# Fitting a nanobody to a PTS EIIB protein

How does one binding surface satisfy both a greasy helix and a polar loop? That is the problem posed by this site on a PTS EIIB type-4 domain-containing protein from Bacillota. Hydrophobic side chains benefit from being covered, but the charges and backbone groups beside them need new partners when they lose their water.

Target sequence: MKNVFVRIDDRLLHGQVVVSWIPYLRAKEVVIADDEYANDEFISELIKSSGPEGVIVHVKTIDETAAYLSDDNQNKILVLLRSIEGIKKLIKKTKISSINIGGVGAAQGRKRYYNSIHLSDDELNILNDIANDNIYVEIRILPKDKAIIIKGN

Starting nanobody: EVQLVESGGGLVKPGGSLRLSCAASGFTFSDYLMAWFRQAPGKEREFVSAINPTGKTFYVDSVKGRFTISRDNAKNSLYLQMNSLRAEDTAVYYCAASDTWVPVEGQIQYWGQGTLVTVSS

All structures and binding effects here are model predictions, and experiments might show something different. Residues are numbered sequentially along each chain, without an antibody numbering scheme.

The nanobody's CDR3 loop meets the target's D10–H14 loop and nearby helical residues, while CDR2 and the framework lie against the helical stretch from F42 to S50. Each mutant is made from the current lead, initially the starting nanobody, and compared with it.

## 1. T100E/Q107W

In CDR3, T100 hydrogen-bonds to the backbone of target R11 and L13, while Q107 grazes target D10, R11, L12, Y37 and R82. With both replaced, predicted affinity falls sharply. The mutant cannot be placed reliably on the target. Lost hydrogen bonds or crowding could be responsible, and either mutation may be at fault.

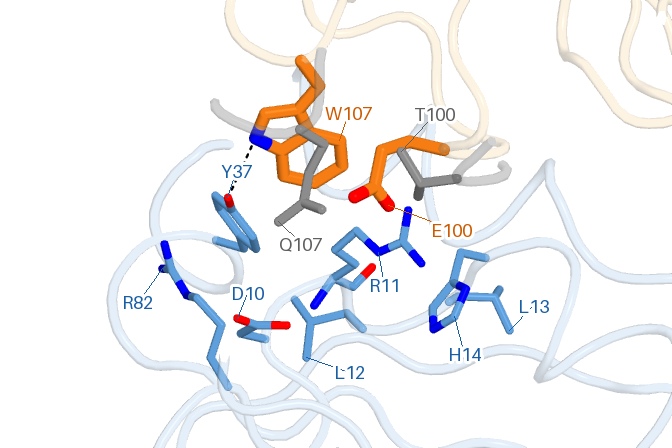
T100E/Q107W near target D10–H14, Y37 and R82, with old side chains in gray, new ones in orange and target residues in blue. Dashes in these pictures mark polar contacts in a single prediction; the text counts only contacts that most of the models share.

## 2. Y59L

Y59 in CDR2 only brushes target F42. Leucine leaves the modelled interaction about as strong as before. It makes no consistent target contact, which suggests that this position contributes little.

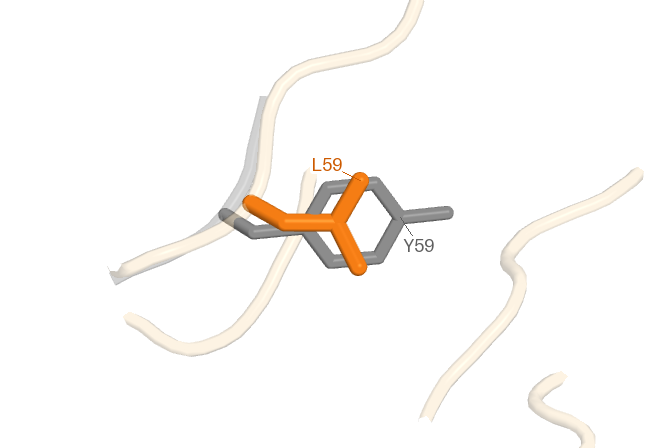
Y59L, with no target residue near enough to be drawn.

## 3. V104I

CDR3's V104 rests against target Y37 and I43. The mutant performs on a par with the current lead in silico and is not kept. Isoleucine retains those contacts and reaches target I47, and binder T100 now meets target H14. Extra contact evidently need not bring a gain.

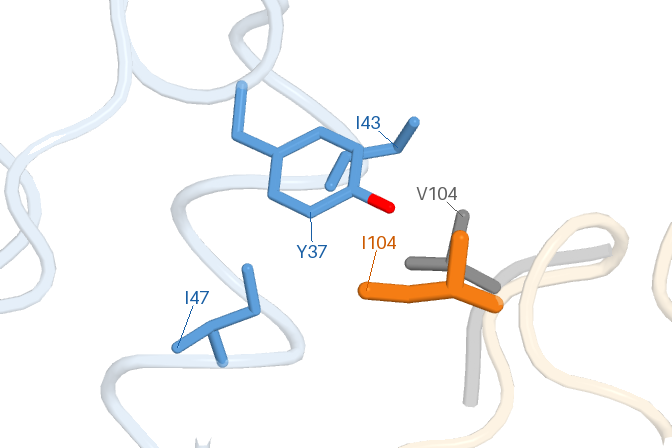
V104I beside target Y37, I43 and I47.

## 4. D99E/W101Y

D99 in CDR3 lies against target R11 and forms a salt bridge with it. Nearby W101 covers target H14 and V18, and its backbone hydrogen-bonds to L13 and S50. Predicted affinity hardly moves, so the current lead stays.

E99 keeps the salt bridge. Y101 preserves the backbone bond to target L13 and sits against L13, H14, V18 and S50, so another aromatic ring seems an adequate substitute.

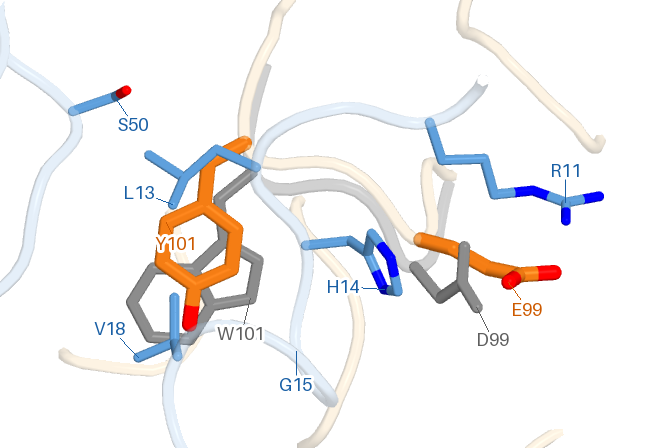
D99E/W101Y with target R11, L13, H14, G15, V18 and S50.

## 5. T100Y/Q107Y

Tyrosines replace T100, which bonds to the target loop's backbone, and Q107, which skims that loop, Y37 and R82. The modelled interaction gets weaker. No dependable binding geometry emerges. The rings may be too bulky here, though their effects cannot be separated.

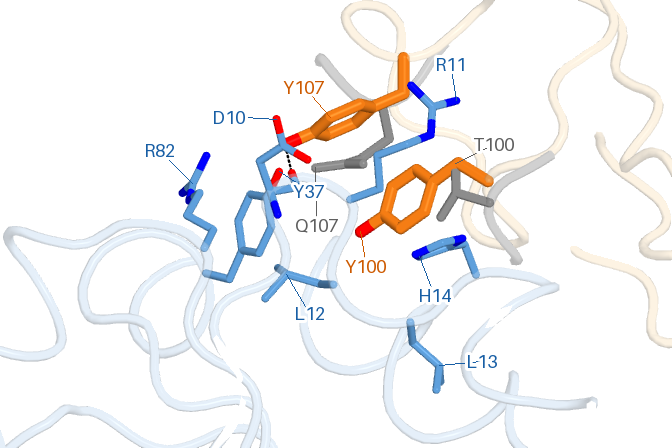
T100Y/Q107Y near target D10–H14, Y37 and R82.

## 6. W101V/V104P

W101 pairs its backbone with target L13 and touches H14 and V18, while V104 contacts target Y37 and I43. This mutant underperforms in silico. Its placement is too uncertain to read contacts from. Removing the ring could cost packing, and proline could bend CDR3 out of shape.

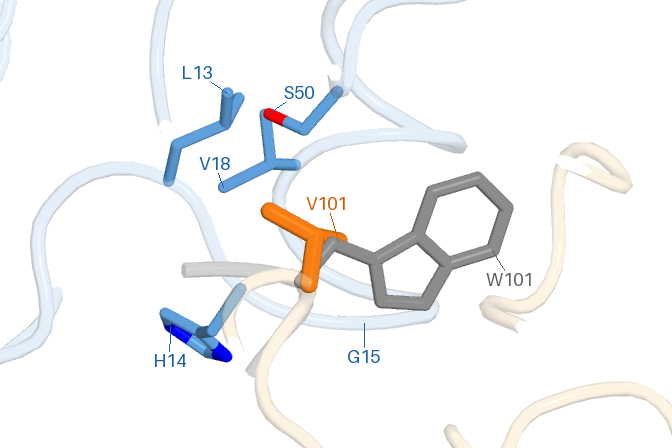
The W101V mutation with target L13, H14, G15, V18 and S50.

## 7. F58M

F58 in CDR2 lies across target L46, S49 and S50. Methionine is expected to leave affinity essentially unchanged and is not carried forward. It touches only L46, but binder W101 gains packing against target S50 and G51, which may compensate.

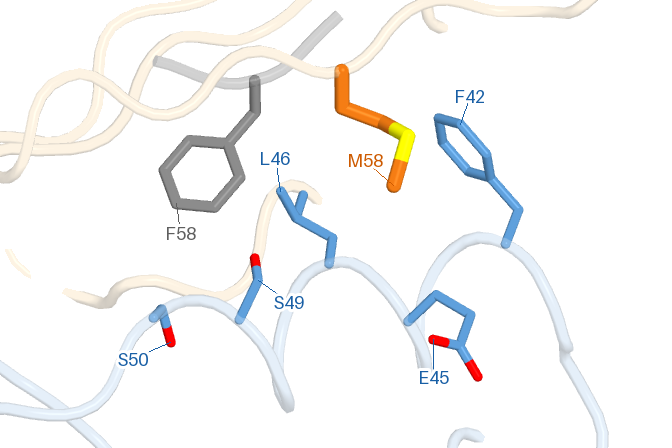
F58M beside target F42, E45, L46, S49 and S50.

## 8. P103I

P103 in CDR3 sits against target L46. Isoleucine is predicted to destabilize the complex. The model settles on no trustworthy arrangement, so contacts offer no explanation. Since both residues are nonpolar, proline may matter for the way its ring restrains the loop.

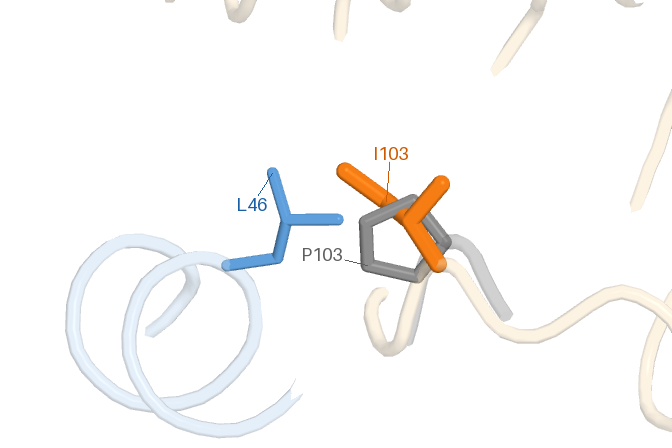
P103I next to target L46.

## 9. K56F

CDR2's K56 leans on target S49 and hydrogen-bonds to its backbone. Predicted affinity falls with phenylalanine. The resulting pose is uncertain, but a phenyl ring cannot donate a hydrogen bond as lysine can, which plausibly accounts for the loss.

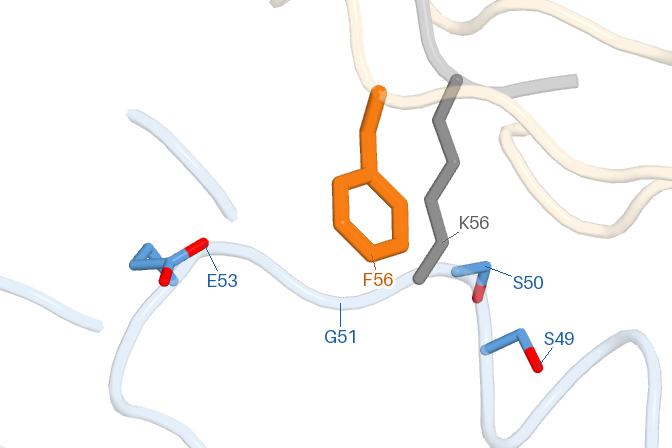
K56F near target S49, S50, G51 and E53.

## 10. K56S/W101A

Two side chains shrink: K56, which bonds to the backbone of target S49, and W101, which covers target H14 and V18. The pair is expected to reduce affinity. There is no reliable structure to inspect, although serine may be too short to reach and alanine would leave the ring's space empty.

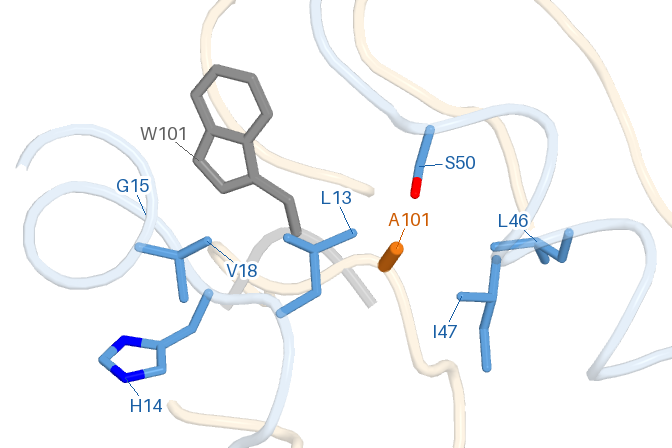
The W101A mutation with target L13, H14, G15, V18, L46, I47 and S50.

## 11. Q107L

Q107, in glancing contact with target D10, R11, L12, Y37 and R82, now changes alone. The mutant outperforms the starting nanobody in silico and becomes the current lead.

Leucine lightly touches the same residues apart from R82, so the contacts do little to explain the gain. A modest nonpolar side chain may be cheaper to remove from water beside target L12 and Y37 than glutamine's amide.

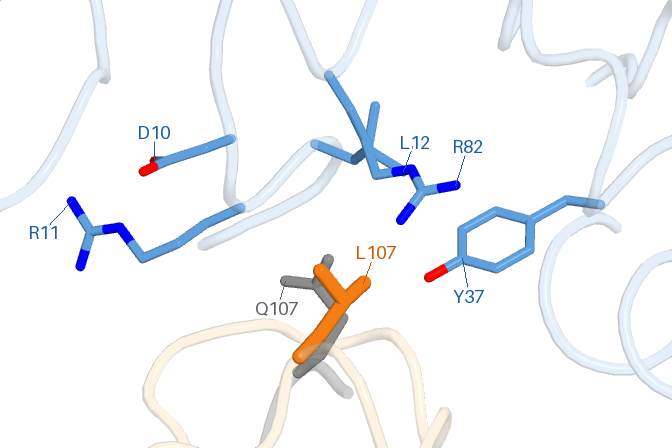
Q107L among target D10, R11, L12, Y37 and R82.

## 12. W101V

In the current lead, W101 rests on target V18, and its backbone bonds to L13 and S50. With valine, the modelled interaction gets weaker.

V101 keeps the backbone bond to L13 and touches L13 and S50, but loses V18 and the bond to S50. Binder K56 also loses its bond to target S49. The backbone pairing alone appears insufficient, and a large ring probably helps seat the surrounding interface.

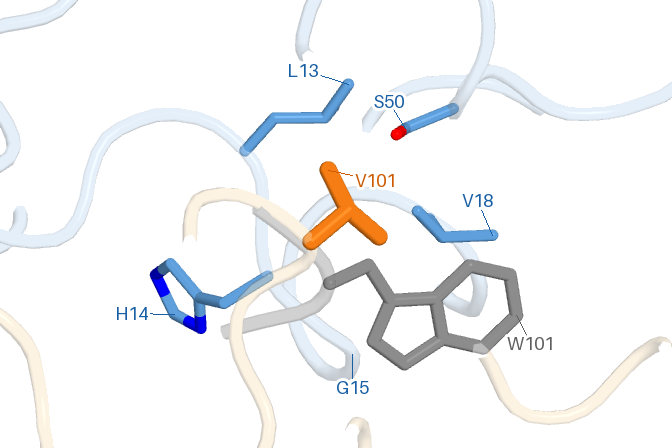
W101V beside target L13, H14, G15, V18 and S50.

## 13. T100S

T100 hydrogen-bonds to the backbone of target R11 and L13, and serine keeps its hydroxyl while dropping a methyl group. Predicted affinity rises, so T100S joins Q107L in the current lead.

S100 retains those bonds and now nestles against R11, while binder W101 gains contact with target H14 and G15. Losing the methyl probably lets CDR3 settle closer to the target loop.

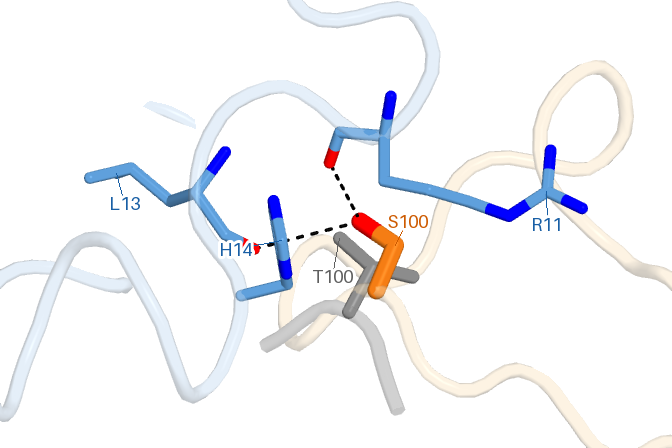
T100S against target R11, L13 and H14.

## 14. L107R

L107 sits loosely against target D10, R11, L12, Y37 and R82. Arginine is predicted to destabilize the complex severely, and leucine stays.

R107 gains a hydrogen bond to the backbone of D10 but brings its positive charge close to target R82. Binder V60, V102 and V104 also lose contact with target F42, L13 and I47, respectively. Repulsion likely shifts the nanobody, costing more than the new bond returns.

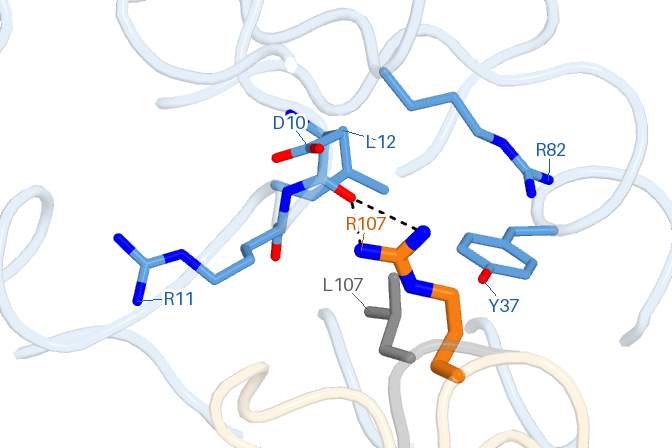
L107R among target D10, R11, L12, Y37 and R82.

## 15. D99E/V102I

D99 forms a salt bridge with target R11, and V102, also in CDR3, contacts target L13 and I47. Adding a carbon to each is expected to enhance affinity, and this mutant becomes the current lead.

E99 maintains the salt bridge, and I102 adds target L12 to its neighbors, although binder V104 loses touch with I47. Fuller hydrophobic packing is a plausible reason, but neither mutation is tested alone, so the credit belongs to the pair.

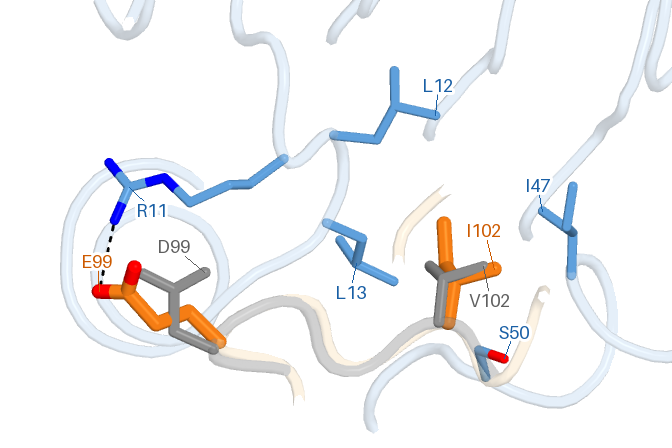
D99E/V102I with target R11, L12, L13, I47 and S50.

## What this target wants from a binder

The best design overall carries D99E/T100S/V102I/Q107L. It far outperforms the starting nanobody in silico, and its interface is predicted with confidence.

Final sequence: EVQLVESGGGLVKPGGSLRLSCAASGFTFSDYLMAWFRQAPGKEREFVSAINPTGKTFYVDSVKGRFTISRDNAKNSLYLQMNSLRAEDTAVYYCAASESWIPVEGLIQYWGQGTLVTVSS

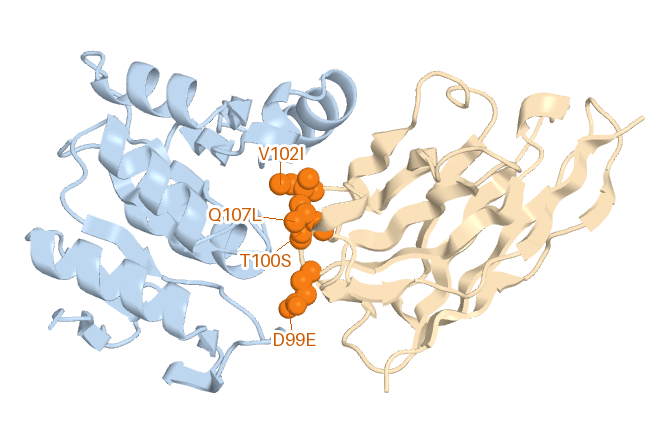
The final complex, with the target in pale blue, the binder in pale orange and side chains that differ from the start as orange spheres.

Along the target's polar loop, the predictions favor an acid at binder position 99 to pair with R11 and a small hydroxyl at 100 to bond with the backbone. Position 101 suits an aromatic residue that pairs its backbone with target L13 and reaches H14 and V18.

On the hydrophobic surface, they favor binder I102 against target L12, L13 and I47, proline at 103 against L46, valine or isoleucine at 104 against Y37 and I43, and leucine at 107 beside Y37. Framework residues F47 and V60 cover target F42. In CDR2, K56 bonds to the backbone of target S49, while position 58 accepts phenylalanine or methionine.

The predictions argue against a positive charge near target R82, a small side chain at 101, and trading P103 or K56 for a bulky hydrophobic residue. They also disfavor enlarging positions 100 and 107 together.